Scientist: The target is ferritin from Syntrophobacteraceae: MFTGAEILDLAIRIEENGERFYREAIENVADRSLKELLRWNADEEVAHRDYFIRMKKMIALREKDDLADQMSGFILQDAVSDHAFSLEEVDFSSISDEDELLKIAIGFEQDSIAFYEIMESFVSDAETLKHVQRIQDEERRHIALLEDRRRRIAG

The starting minibinder is: SPAEEGMSPAARFSNRRLNSLMASLRRLKAEVLYIGRHDPGVTPEQVRDAVAKIEAGIALLRRRLRALQ

A model of the two together, with the target as the first chain:
Amino acid sequence: MFTGAEILDLAIRIEENGERFYREAIENVADRSLKELLRWNADEEVAHRDYFIRMKKMIALREKDDLADQMSGFILQDAVSDHAFSLEEVDFSSISDEDELLKIAIGFEQDSIAFYEIMESFVSDAETLKHVQRIQDEERRHIALLEDRRRRIAG
Amino acid sequence: SPAEEGMSPAARFSNRRLNSLMASLRRLKAEVLYIGRHDPGVTPEQVRDAVAKIEAGIALLRRRLRALQ
């Protein structure tokens, strides 16, 4: 049976990419309340990454408890490389205003949710599936807060 | 590129990111197929199941790409 380790590596990269985006975005806005929103989002991305890392370790431990399953699990881990999972970095020098930065952040969160829907198909454990769904709900809350901020800029 | 012409900066970033994710999934599919040919511990059913899930994921990301354009 194929494990979820390779899909988890993609999830970890997505969360790392999101944390970096939010941390750099803080340096590109002036408003203190927006900086705090971006920092809170960055901290949540770290928590999500840490969960996926723990989940990957739990899968690896199960594989080592059964030699036959362990050999099957190792095959998919060899498919992962840093280059294969490299994600596009945002060029903040090309962002003209706060609204454009917020739209980029919202797009990032929407793309992450789409990927986690794919990840659900690889997860059979009900408790793990519930946790992935909770992470998606947290990403949806990020979107709602960013959209609310956009409405206040407009108004 | 012509595909990015007329896109907002946000849409262009998402377009590139989704294409990168799809490329990663295609590489994973290729590795699953390679493993299925070379590892007797992996059944054809396991390969077909994994490939089907990967292809469904690629289709989902492609749908999101079309929505950006």

Colleague: All the structures and binding outcomes we discuss are computed, not measured.

Scientist: What do Q46W and G57W do to the binder?

Colleague: Q46 rests against target M1, and G57 grazes target I118. The mutant is a far poorer predicted binder, with no reliable placement on the target. Tryptophan may not fit where glycine sat, though either mutation could be responsible.

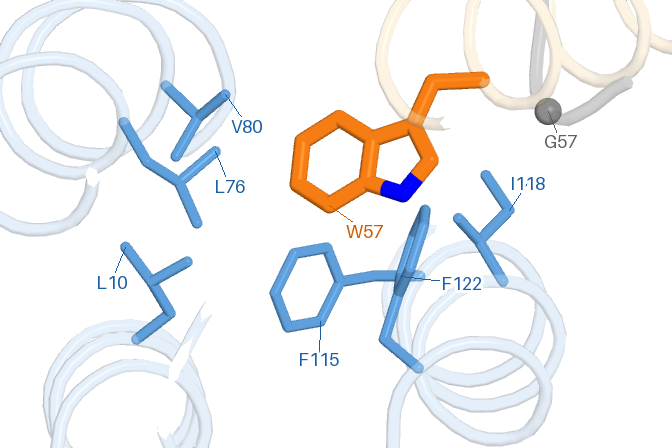
Binder G57W near target I118 and F122, with the old residue gray, the new one orange and target residues blue. Here and below, any dashes link polar atoms that lie close in one sampled model; a bond that most other predictions lack is treated as absent in the text.

Scientist: What about L60F with L61G, in the second helix?

Colleague: These leucines touch target A114 and I118, respectively. Replacing both is expected to reduce affinity greatly, and no dependable complex emerges. Glycine removes a hydrophobic side chain and may loosen the helix, while phenylalanine may crowd its neighbors.

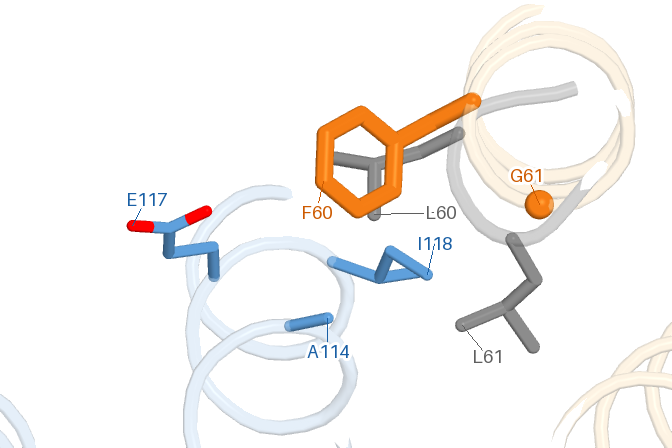
Binder L60F and L61G beside target A114, E117 and I118.

Scientist: And L21I alone?

Colleague: L21, in the first helix, lies against target I14 and L87. This mutant is a better predicted binder and becomes the parent. Isoleucine keeps I14 and meets target F115 in place of L87. It branches closer to the backbone, a shape that may suit this hydrophobic patch.

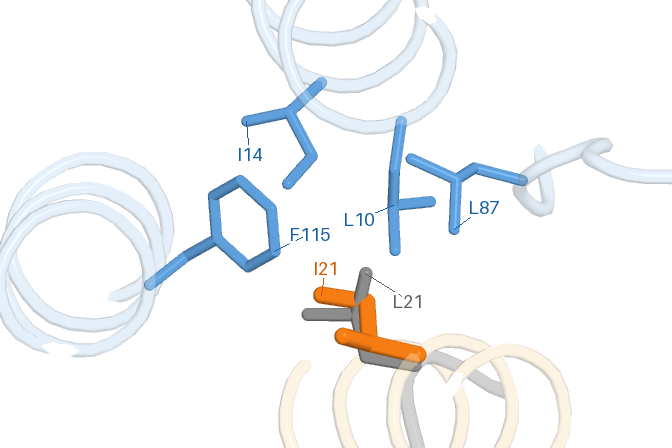
Binder L21I among target I14, L87 and F115.

Scientist: How do D39E and K53Q fare on that parent?

Colleague: Loop residue D39 has no lasting partner, while K53 lies against target S121 and F122 and hydrogen-bonds to the S121 backbone. The pair is expected to reduce affinity, so the parent stays. E39 finds no steady partner either. Q53 keeps the hydrogen bond and F122 but loses the packing against S121, perhaps because it is shorter.

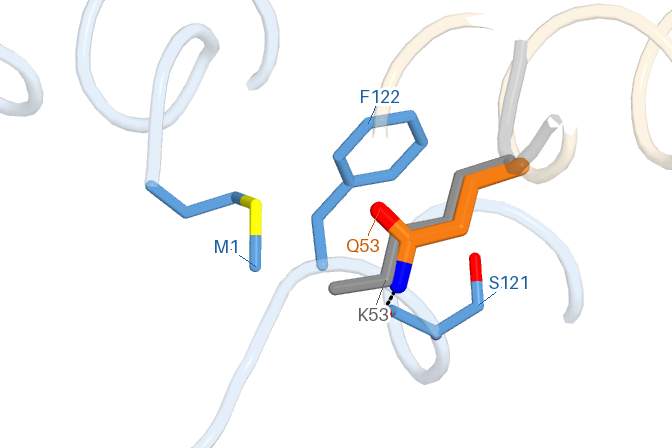
Binder K53Q near target M1, S121 and F122.

Scientist: Suppose K53M comes with R64L?

Colleague: Besides K53's contacts, this involves R64's salt bridge to target D111 and its hydrogen bonds to target Q110 and the G107 backbone. The result is a much poorer predicted binder whose position is uncertain. Neither new side chain can supply those polar interactions, which is a plausible cause.

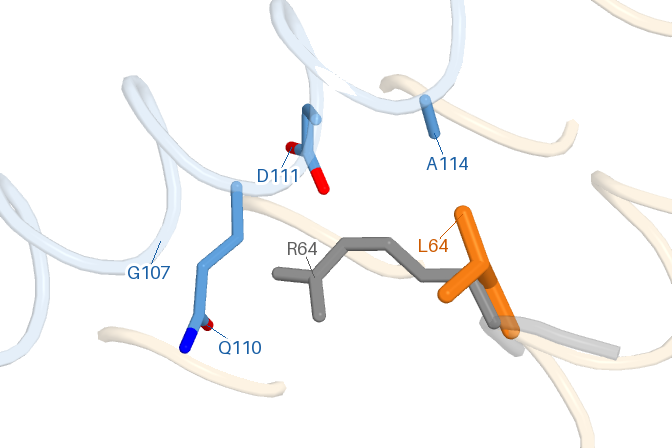
Binder R64L, overlaid on the parent's pose, near target G107, Q110 and D111.

Scientist: What happens with L25E and A50D?

Colleague: L25 brushes target I7 and I118, and A50 sits against target F2. Together the mutations are expected to reduce affinity sharply, leaving no trustworthy pose. Both put negative charge near hydrophobic residues, where shedding water is probably costly.

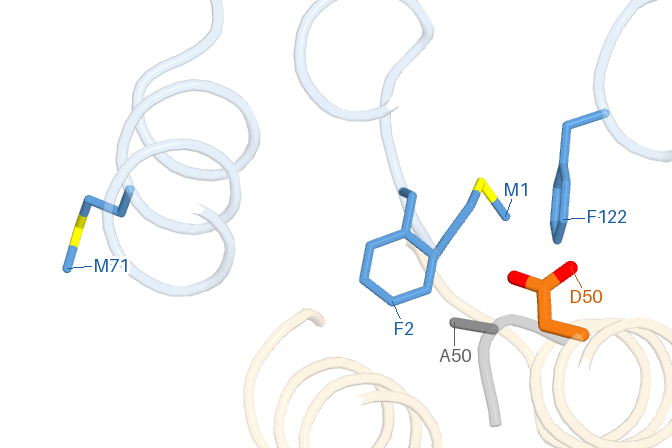
Binder A50D near target M1, F2 and F122.

Scientist: And A10T with R27E?

Colleague: A10 contacts target K103 and I104, with a backbone hydrogen bond to target E100, while R27 skims target D82, A84 and F85. This is a poorer predicted binder. T10 adds a hydrogen bond to E100, but binder F13 trades target E88 for I104, and E27 only grazes target A79 and H83. Reversing the charge near D82 may contribute.

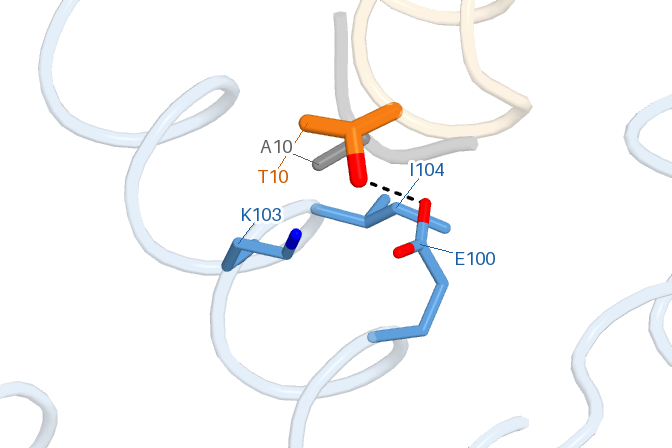
Binder A10T beside target E100, K103 and I104.

Scientist: What do F13W and L18A give?

Colleague: In the parent, F13 leans on target E88 and V90, and L18 on target D111. The mutant is a far poorer predicted binder. W13 spreads across target E88 through D91 and hydrogen-bonds to target S94, but A18 hardly reaches D111, and binder S14 loses its hydrogen bond there. Losses around D111 may outweigh the larger ring's gains.

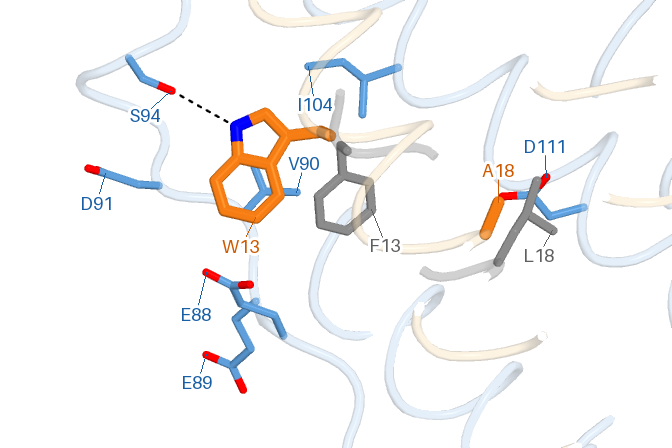
Binder F13W and L18A with target E88 through D91, S94 and D111.

Scientist: What about R64T by itself?

Colleague: It replaces the arginine that engages target G107, Q110 and D111, and is expected to reduce affinity severely. No reliable bound arrangement remains. This isolates position 64: threonine, like leucine earlier, presumably lacks the necessary reach and positive charge.

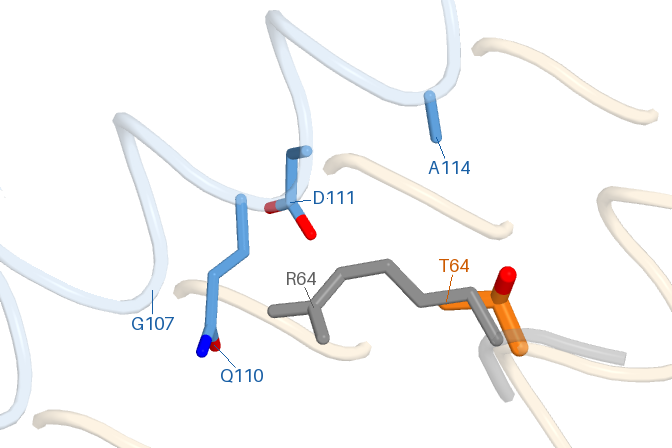
Binder R64T, overlaid on the parent's pose, beside target G107, Q110 and D111.

Scientist: How does F13Y with S24A compare?

Colleague: F13 meets target E88 and V90, and S24 meets target L10 and F85. The pair is expected to enhance affinity, and both join L21I in the parent. Y13 adds target I104 and F108 and a hydrogen bond to the target D91 backbone, while A24 keeps serine's partners. The new hydroxyl may anchor the ring, and alanine may suit its nonpolar surroundings, but their contributions cannot be separated.

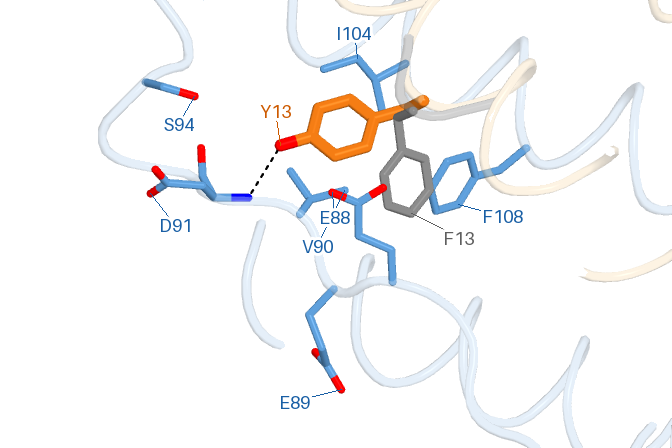
Binder F13Y among target E88, V90, D91, I104 and F108.

Scientist: And E31N with A50T?

Colleague: E31 sits near the similarly charged target E6, and A50 now only brushes target M1 and T3. The mutant is a better predicted binder, so both mutations carry forward. N31 contacts target I75 and hydrogen-bonds to its backbone, T50 meets T3, and binder R27 gains a hydrogen bond to the target A79 backbone. Relief of repulsion and closer packing could both help.

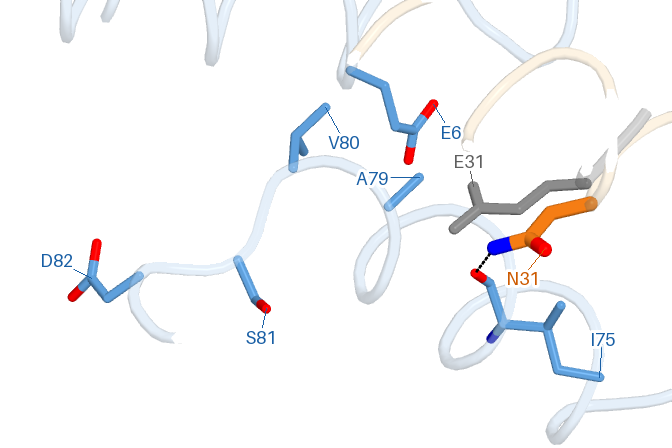
Binder E31N near target E6, I75 and A79.

Scientist: What if R17L accompanies the reversal I21L?

Colleague: R17 forms a salt bridge with target D111 and hydrogen-bonds to target S112 and the I14 and F108 backbones. I21 touches target I14, F85 and F115. These mutations are expected to reduce affinity. L17 lies against target L87, F108 and D111 without those polar bonds, a likely cost. L21 retains isoleucine's partners, so reaching F115 cannot alone explain the earlier preference for isoleucine.

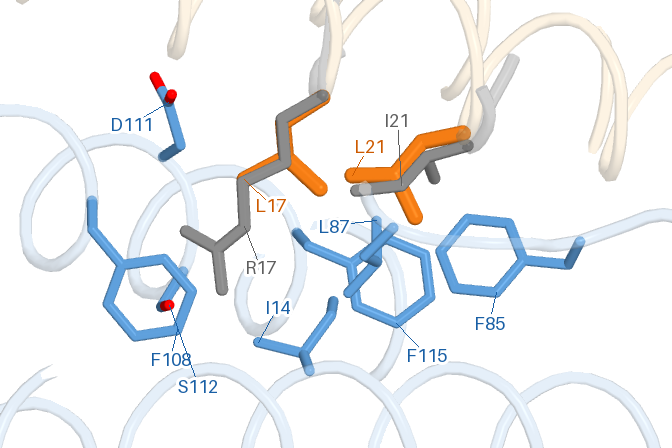
Binder R17L and I21L with target I14, F108, D111, S112 and F115.

Scientist: What comes of L18H and I35W?

Colleague: L18 rests on target D111, and I35 on target S72, I75 and L76. The combination makes a poorer predicted binder. H18 still meets D111, but W35 exchanges its partners for target F2, and binder R27 and L28 lose target A79. The bulky ring may displace this end of the helix, though histidine could also matter.

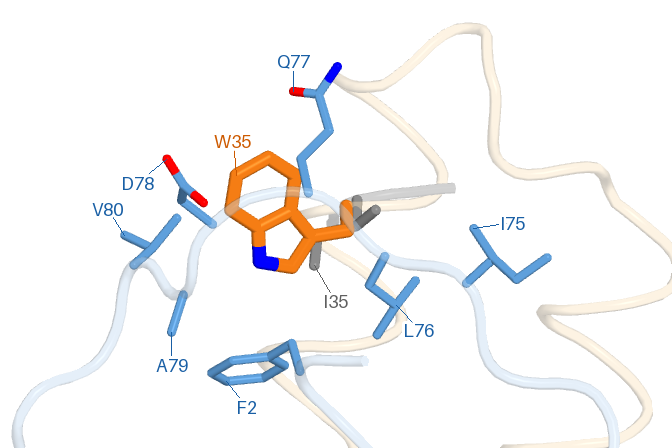
Binder I35W near target F2, I75, L76 and A79.

Scientist: And A24F with R27M?

Colleague: A24 touches target L10 and F85, while R27 hydrogen-bonds to the target backbone at A79 and A84. The pair is expected to reduce affinity. F24 adds target E6 and V80, but M27 keeps only packing against A79, and binder N31 loses its hydrogen bond to target I75. The added bulk apparently fails to repay the lost polar bonds.

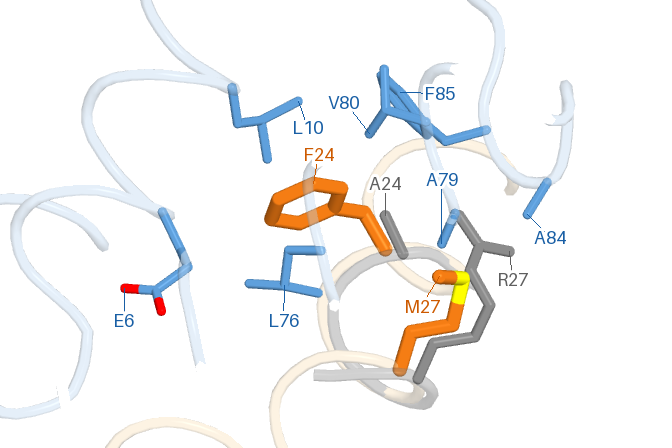
Binder A24F and R27M beside target L10, A79, A84 and F85.

Scientist: What does L61Y do alone?

Colleague: L61 nestles against target A114 and I118. With tyrosine, the design is a much poorer predicted binder. Y61 adds hydrogen bonds to the target D111 and F115 backbones, yet binder S14 and N31 lose theirs to target D111 and I75. Accommodating the ring may shift the wider interface.

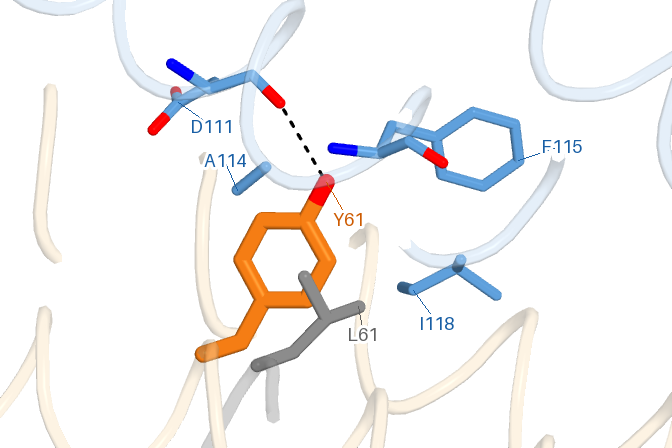
Binder L61Y among target D111, A114, F115 and I118.

Scientist: How about A24V with L25I?

Colleague: A24 sits against target L10 and F85, and L25 lightly touches target I7, L10 and I118. The mutant is a poorer predicted binder. V24 adds target V80 and I25 still makes little contact, while binder D39 loses its hold on target A68 and D69. Branching near the backbone may alter how the helix sits.

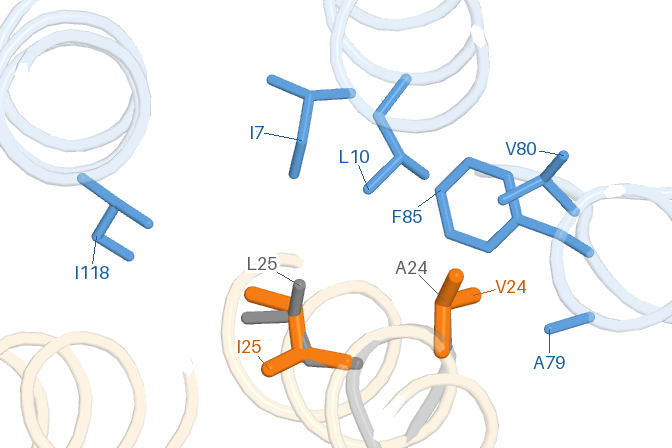
Binder A24V and L25I near target L10, V80, F85 and I118.

Scientist: And A24I alone?

Colleague: Alanine's partners are again target L10 and F85. The mutation is expected to reduce affinity. I24 keeps both, but binder R27 loses target A84, and binder L28 loses target T3. Together with the phenylalanine and valine mutants, this suggests that a larger residue here disturbs contacts farther along the binder.

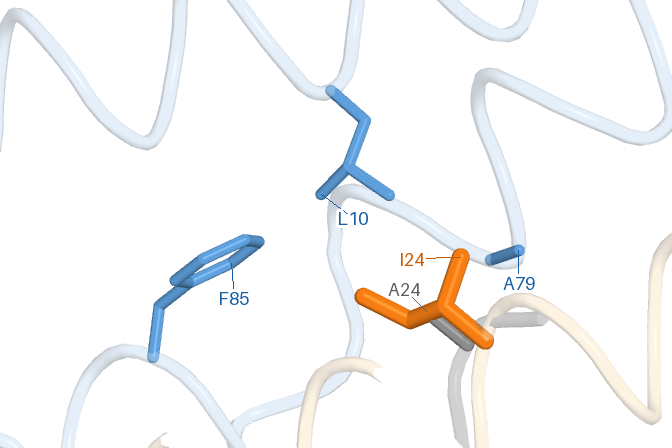
Binder A24I beside target L10, A79 and F85.

Scientist: Which design comes out best overall?

Colleague: The one carrying F13Y, L21I, S24A, E31N and A50T, a far better predicted binder than the start, with a confidently modelled interface.

Its sequence is: SPAEEGMSPAARYSNRRLNSIMAALRRLKANVLYIGRHDPGVTPEQVRDTVAKIEAGIALLRRRLRALQ

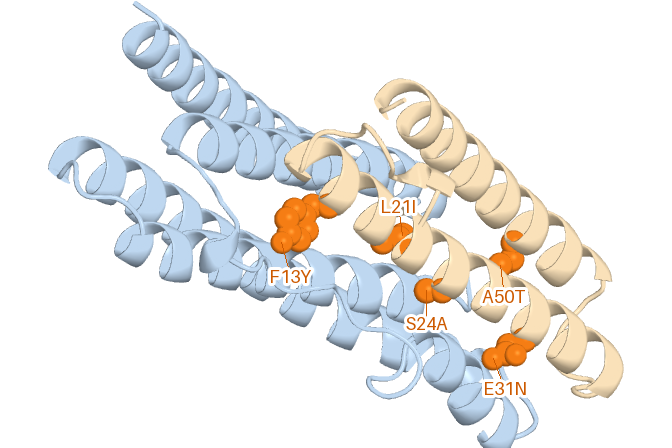
The final complex, with the target pale blue, the binder pale orange and side chains that differ from the start as orange spheres.

Scientist: So what does this target want from a binder?

Colleague: The predictions favor polar anchors around closely fitted hydrophobic contacts. Binder R17 and R64 form salt bridges with target D111, supported by binder S14 and L18, with the clearest evidence for R64. The hydrophobic positions favor isoleucine at 21 against target I14, F85 and F115, a small alanine at 24, and leucine at 61 against target A114 and I118.

Binder Y13, R27, N31 and K53 hydrogen-bond to the target backbone, while I35 and T50 add packing, though support for these comes from paired mutations. The predictions disfavor acidic residues near target E6 or the hydrophobic surface, removal of the arginine anchors, and extra bulk at binder positions 24 and 61, even when it adds local contacts.